The binder covers a patch of helices and loops on a bacterial methylated-DNA--protein-cysteine methyltransferase, a DNA repair enzyme. Lysines and arginines lie on this surface among small polar and hydrophobic residues.

Target: MYYMTKNTPAGELLLTSDGKNVTGIHWQSFKRCPVVSPDWIEDETVFQEPLKQLDEYFQGKRRTFTFPYTFHGTDFQKRVWHALEHIPYGETSSYQKIASSIGKPHAVRAVGTAIGSNPISIAVPCHRVLRTDGGLGGYAGGLASKRLLLRTEEV

Starting binder, a minibinder of 73 residues: FYEGWSEEEYRRSLEYARRAMEVVRRARPLGREAARQAVVAFLERIARENGLDPDDVVAFSLAIMQDRFGYQQ

Folding the sequences together gives this model.
């Protein structure tokens, strides 16, 4: 496992990769952020393309991410995370809309839990999911980070 | 992330998570994907046996496994 840390305007990130695909972009403030193992290799060069794209995003020059990433999770989690990928930059969705889009309109709480477990922050846009009443709900990086990401996208 | 859970739902999910961690330990030699599939199958069976929604039981129990027991999928 390769890793690095990155400061952003929205907080500090841990990036992880298997050498081919990004496997994680985690807020270091989040309780589920992986603990770096002694076996892991710190190597910024593995992350050149993700770093470039993240910098461009925070500069307002990038709306979509194209670096290779892969999900590890249950089939249910992956269905939810793939639904998040379809929320356009500068737009929002709701927990209910995500649940309906995967054919499980009654599983809103389970969907919300899966959204909170998103392994690839920012590029998989869980920050674009709001409550139906417009409230922020939750966010792995905290609500200050969520607001900053939405503001970056002019939401 | 436990917002909207009743105390009964939380206590039940904690018990299911504790039991699911035993499944992880037994399945771990088979690899991450096999262990994950075994956990999901176990939790879905518990949900059916108790007349509960499988999606909720799996999602809530996994969240507690990660938060309280250090499970990394």

All the structures here are computed, and every effect on binding is judged from those models, with nothing measured. Edits are always in the binder. Each mutant is made from, and compared with, the template: the best design up to that point.

Would you expect F60D to destabilise the binder–target complex? Prediction: yes, severely. In binder helix 3, F60 rests against target R109. Aspartate forms a salt bridge with that arginine and binder W5 comes against it, but binder G4 loses its backbone hydrogen bond to it. The new charge pair apparently cannot make up for removing a hydrophobic side chain here.

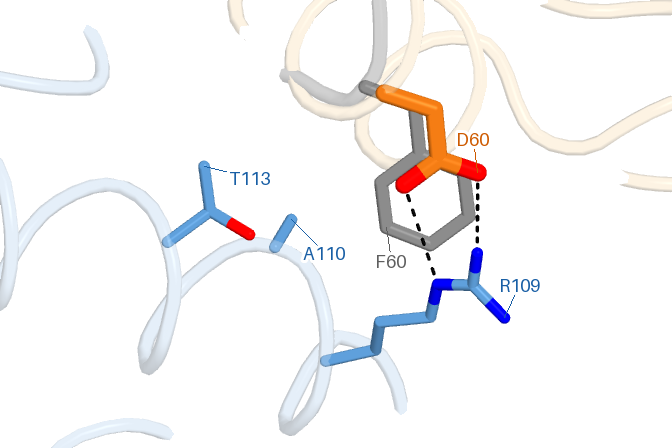
F60D near target R109, A110 and T113, with the old side chain gray, the new one orange and target residues blue. These views use one predicted model apiece and draw its polar contacts as dashes; a bond that most other predictions lack is treated as absent in the text.

Does F1M hurt binding? Prediction: no, it helps. At the start of the binder's opening loop, F1 lies against target F30 and G116, whereas the flexible methionine only grazes target K31. The ring's contacts seem dispensable, though losing them does not explain the gain. F1M joins the template.

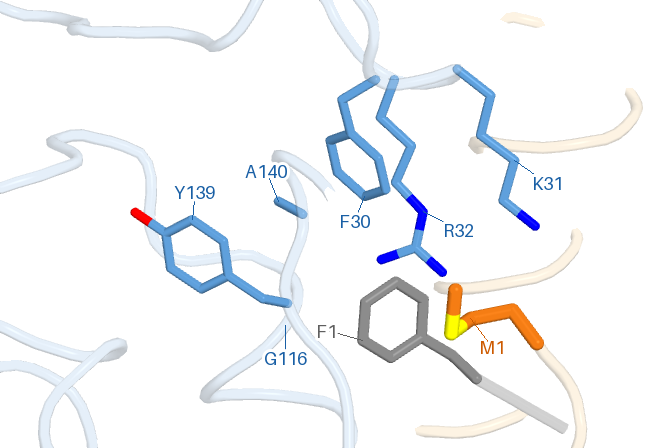
F1M with target F30, K31, R32 and G116.

Is D67N with Q72Y likely to strengthen binding? Prediction: no, it probably weakens it. D67, in helix 3, forms salt bridges with target K31 and R32; neutral asparagine only leans on R32. In the binder's tail, Q72 brushes target P34 and V35, while tyrosine settles against P34. Binder Q73 gains contact with target G73, and binder Q66 leaves target R32. Neither edit can be blamed individually.

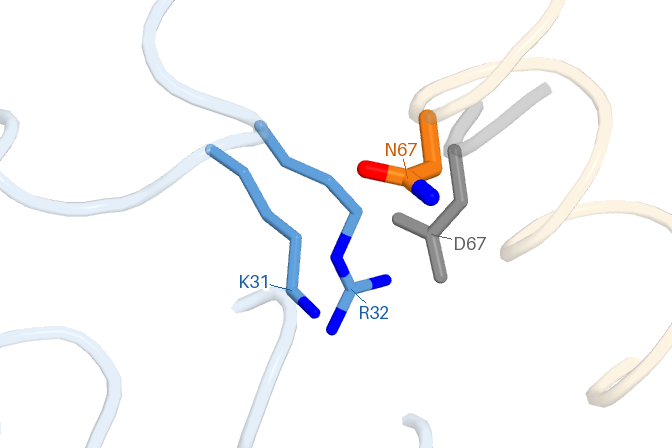
D67N beside target K31 and R32.

Is binding diminished in the mutant carrying L62M and D67Y? Prediction: yes, greatly. In helix 3, L62 skims target T74 and Q77, and methionine skims only T74. Y67 trades the salt bridges for contact with target F30, R32 and S117. Binder W5 and R36 gain hydrogen bonds, but binder D55 leaves target F76 and binder Q66 leaves target R32. One or both substitutions may disturb how the helix sits.

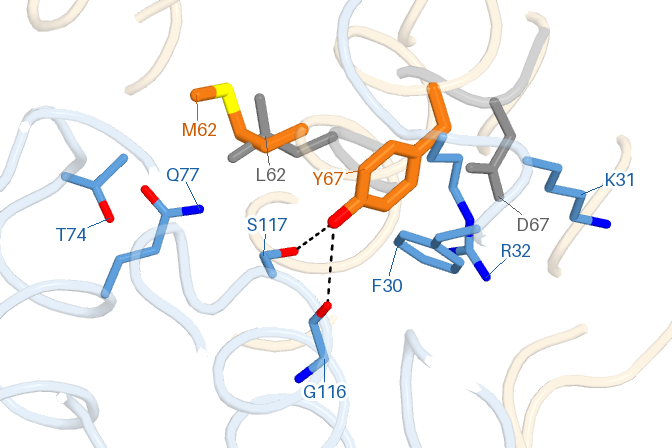
D67Y and L62M with target F30, R32, T74, Q77 and S117.

Should D55Y make the complex less stable? Prediction: yes, much less. D55, in helix 3, nestles against target F76 and K104 and forms a salt bridge with the lysine. With tyrosine, the model finds no reliable placement for the binder. Lost charge, added bulk or both could be responsible.

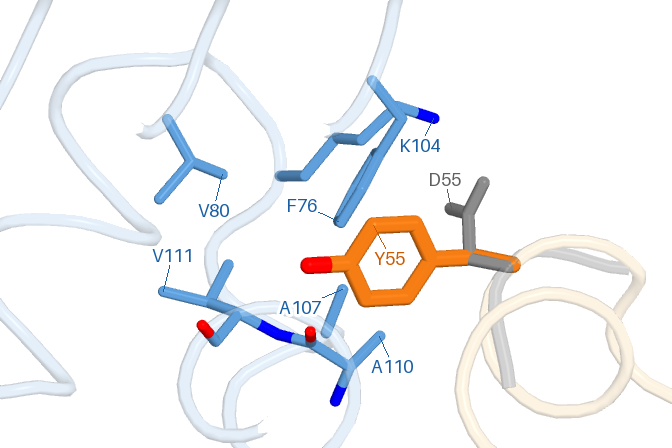
D55Y laid onto the template's pose, near target F76, K104 and A107.

Does A59I harm binding? Prediction: yes, it does. A59, in helix 3, fits against target A110 and T113. Isoleucine keeps these neighbours and reaches target Q77 and A114. Binder D53 gains a salt bridge with target K104 and binder F60 meets target A110, while binder R36 leaves target T74. Despite the added contacts, the branched side chain probably crowds a close fit.

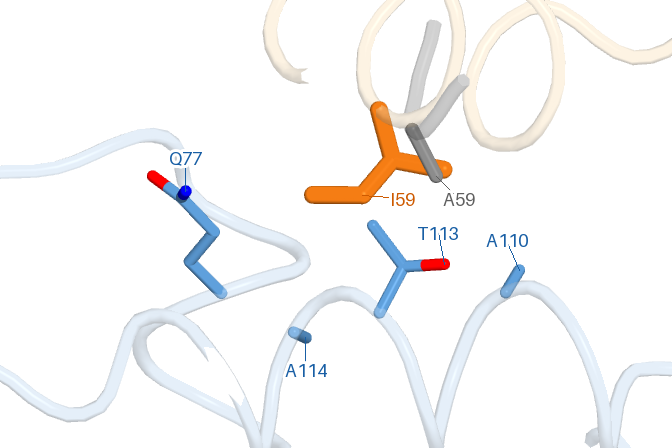
A59I among target Q77, A110, T113 and A114.

Is V40I likely to tighten binding? Prediction: no, it probably weakens it a great deal. In binder helix 2, valine and isoleucine both touch target T74, but neighbouring binder R36 loses its contact with that threonine. The extra carbon may shift the fit, although the contacts do not account for so large a drop.

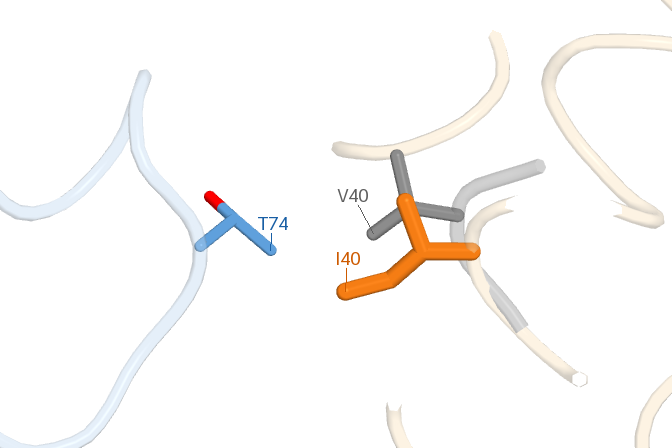
V40I beside target T74.

Is binding reduced when A59D and Q66E are combined? Prediction: yes, sharply. In the template's helix 3, A59 meets target A110 and T113, and Q66 meets target R32. The mutant has no dependable bound arrangement. Burying a carboxylate in the alanine's place is a plausible cause, but Q66E may contribute.

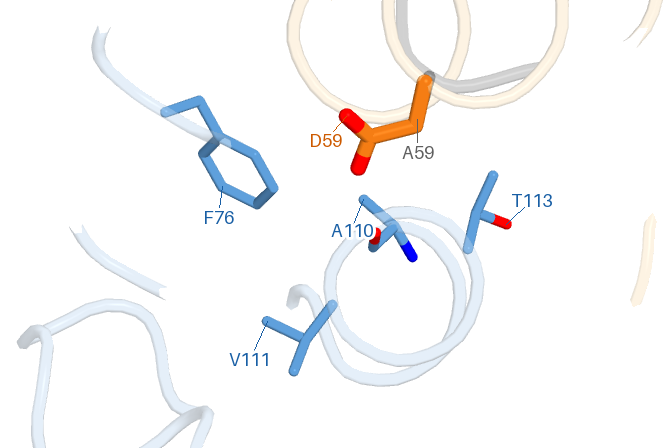
A59D laid onto the template's pose, near target F76, A110 and T113.

Would you expect W5Y with F60L to destabilise the complex? Prediction: no, the complex is likely stabilised. W5, in the opening loop, hardly reaches target R109, whereas tyrosine lies against it. L60 gives up the phenylalanine's contact with R109 and has no consistent target partner. Aromatic rings suit arginine's flat, charged end, so Y5 may take over that role while leucine keeps position 60 hydrophobic. The credit belongs to the pair, and both edits enter the template.

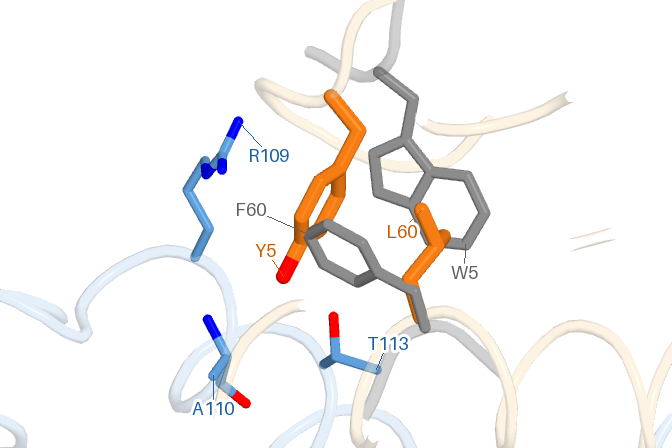
W5Y and F60L around target R109, A110 and T113.

Does D55R hurt binding? Prediction: yes, badly. The aspartate's salt bridge with target K104 and its contact with target F76 give way to a complex that cannot be placed with confidence. Arginine would bring positive charge beside the lysine. Like tyrosine, it is also larger and not acidic, suggesting that this site prefers a compact acid.

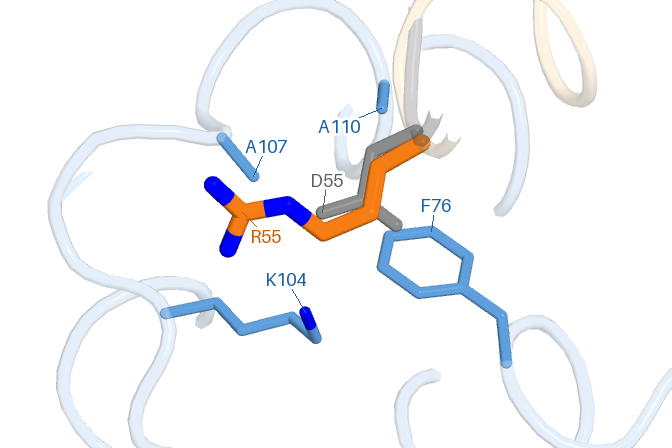
D55R laid onto the template's pose, near target F76, K104 and A107.

Is E9R likely to strengthen binding? Prediction: no, it probably weakens it severely. From binder helix 1, E9 forms a salt bridge with target R109. The new arginine makes no lasting target contact. Reversing the charge presumably turns attraction into repulsion.

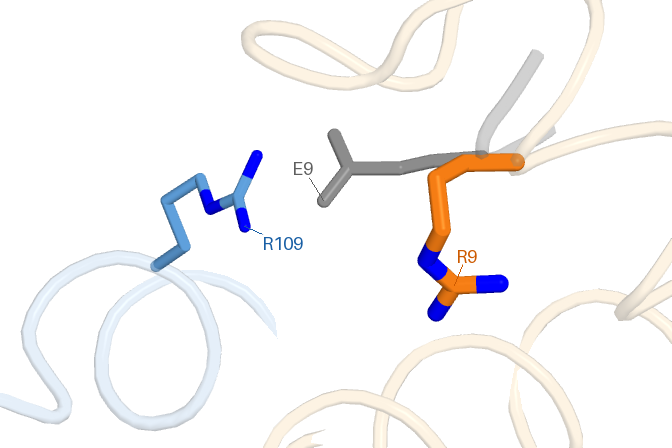
E9R near target R109.

Is binding diminished in the mutant with D56E and A63V? Prediction: no, it is about the same. Both edits lie in helix 3. The longer glutamate keeps D56's salt bridge with target R109, adding close contact and backbone hydrogen bonds with target R109 and A110. Valine presses against target R32 and T113, which alanine only brushes. The added contacts bring no clear gain, and the template stays unchanged.

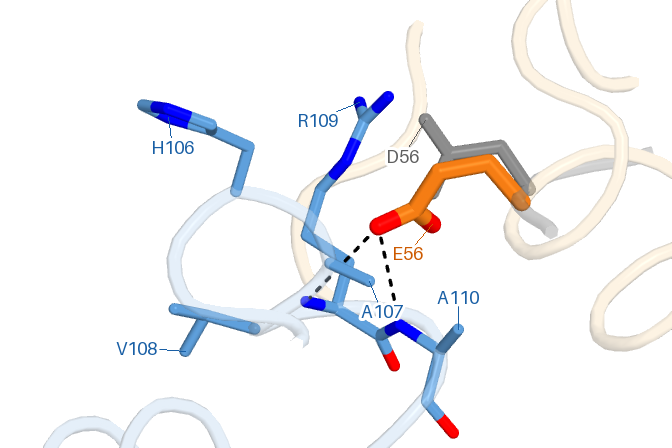
D56E beside target A107, R109 and A110.

Would Y5I with A63Q destabilise the complex? Prediction: yes, strongly. Isoleucine scarcely reaches target R109, where tyrosine sits snugly. Q63 lies against target R32 but drops the alanine's light touch on target T113. Binder G4 and D56 lose their hydrogen bond and salt bridge, respectively, to R109, though D56 gains a hydrogen bond to the backbone of target A110. Binder Q66 also leaves R32. The loosened grip on R109 may explain the drop, but either edit could cause it.

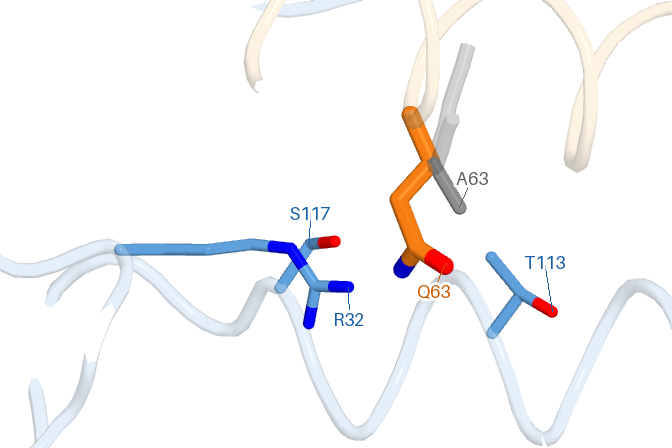
A63Q with target R32, T113 and S117.

Does D67A impair binding? Prediction: no, binding is essentially unchanged. Alanine touches target K31 and R32 but cannot form the aspartate's salt bridges with them. Those bridges therefore seem dispensable, and lost charge alone is unlikely to explain the earlier mutants containing D67N or D67Y. The template keeps D67.

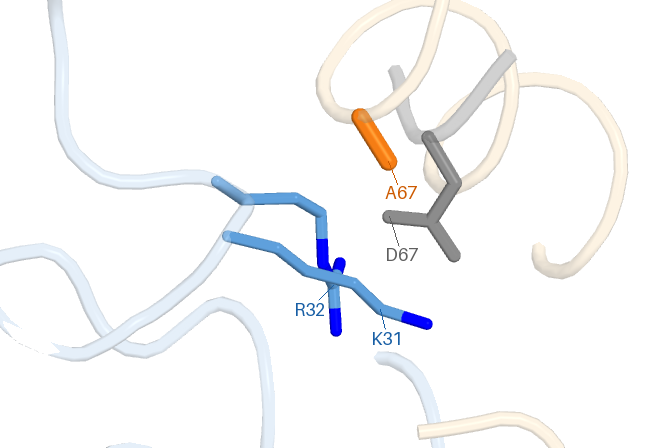
D67A beside target K31 and R32.

Is A59F likely to improve binding? Prediction: no, it probably makes it far weaker. Alanine tucks against target A110 and T113; with phenylalanine, the binder's position becomes uncertain. Together with the isoleucine result, this suggests that there is little room here, even for a hydrophobic group.

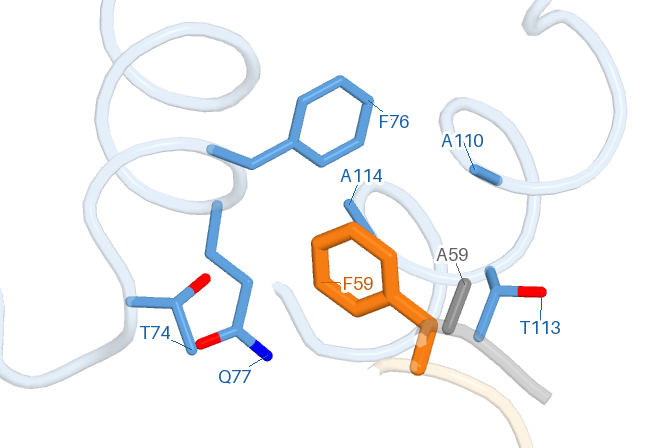
A59F laid onto the template's pose, near target F76, Q77, A110 and T113.

Is binding weaker with R36L and Q73N? Prediction: no, it stays roughly level. In helix 2, leucine preserves R36's contacts with target G73 and T74, suggesting that the arginine serves mainly through its carbon chain. At the binder's end, Q73 hydrogen-bonds to target Q77, while the shorter asparagine only skims target H72, G73 and Q77. Binder E33 gains a hydrogen bond to target H72, which may compensate. Neither edit is carried forward.

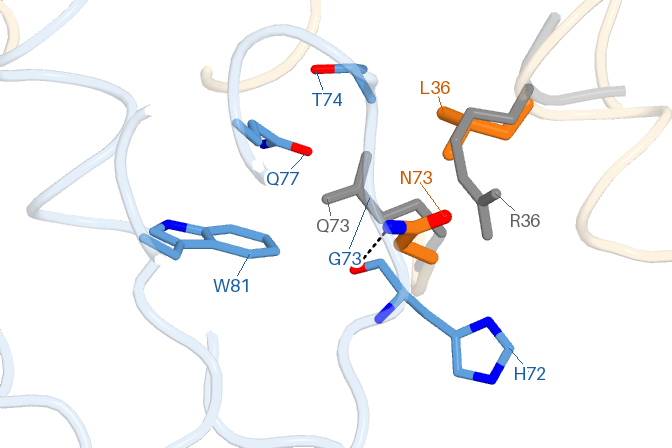
Q73N and R36L with target H72, G73, T74 and Q77.

Would you expect E3Y with R36Y to destabilise the complex? Prediction: yes, by a wide margin. The binder adopts a different pose. E3, in the opening loop, has no regular target partner, but Y3 meets target P9 and L148 and forms a backbone hydrogen bond with target T152. Y36 leaves the arginine's site at target G73 and T74 and just grazes target A144. These contacts belong to another arrangement, so they say little about either edit at the original site.

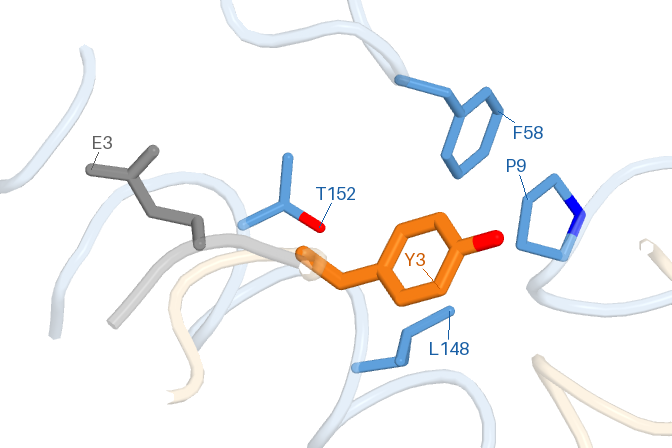
E3Y with the template laid onto the mutant's pose, near target P9, L148 and T152.

Does E9D hurt binding? Prediction: no, it makes little difference. The shorter aspartate keeps the salt bridge with target R109, and binder D67 gains close contact with target R32. Set against E9R, this suggests that negative charge matters more than exact length. The template retains E9.

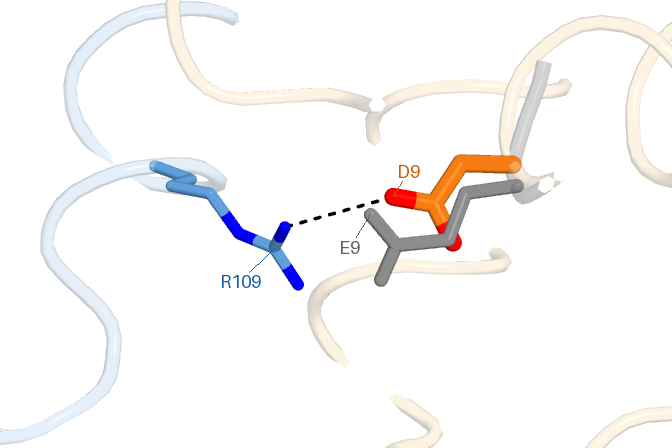
E9D beside target R109.

Is E9W with R36S likely to strengthen binding? Prediction: no, it probably weakens it greatly. Tryptophan cannot form E9's salt bridge with target R109, and serine lacks the chain that R36 lays along target G73 and T74. No trustworthy pose emerges. Losing the acid fits the other results at position 9, but the two effects cannot be separated.

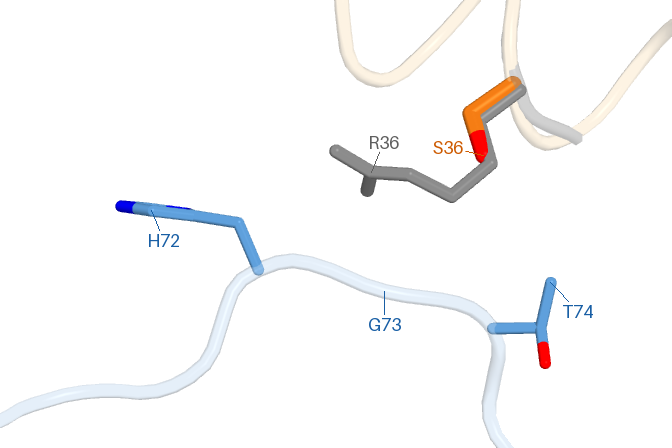
R36S laid onto the template's pose, near target H72, G73 and T74.

The best design overall carries F1M, W5Y and F60L. It is predicted to bind far better than the starting binder, and its interface is modelled with confidence.

Final binder: MYEGYSEEEYRRSLEYARRAMEVVRRARPLGREAARQAVVAFLERIARENGLDPDDVVALSLAIMQDRFGYQQ

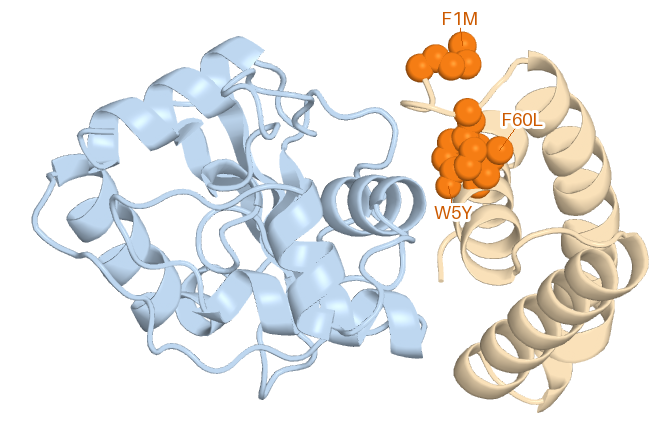
The whole final complex, with the target pale blue, the binder pale orange and side chains that differ from the start as orange spheres.

The predictions favor a binder that surrounds target R109 with a backbone hydrogen bond from G4 and acids at positions 9 and 56, where either aspartate or glutamate appears acceptable. They favor Y5 against that arginine, paired with a hydrophobic L60, and methionine over phenylalanine at position 1.

Elsewhere they favor compact side chains: D55 by target F76 and K104, A59 against target A110 and T113, and V40 against target T74. Position 36 appears to suit a carbon chain, from arginine or leucine, along target G73 and T74. Binder Q66, D67 and Q73 complete the interface at target K31, R32 and Q77, although the charge at 67 seems optional.

The models argue against reversing the charge at 9 or 55, putting aspartate at 60, and enlarging 40, 55 or 59. On this surface, extra contacts alone are a poor guide to better predicted binding.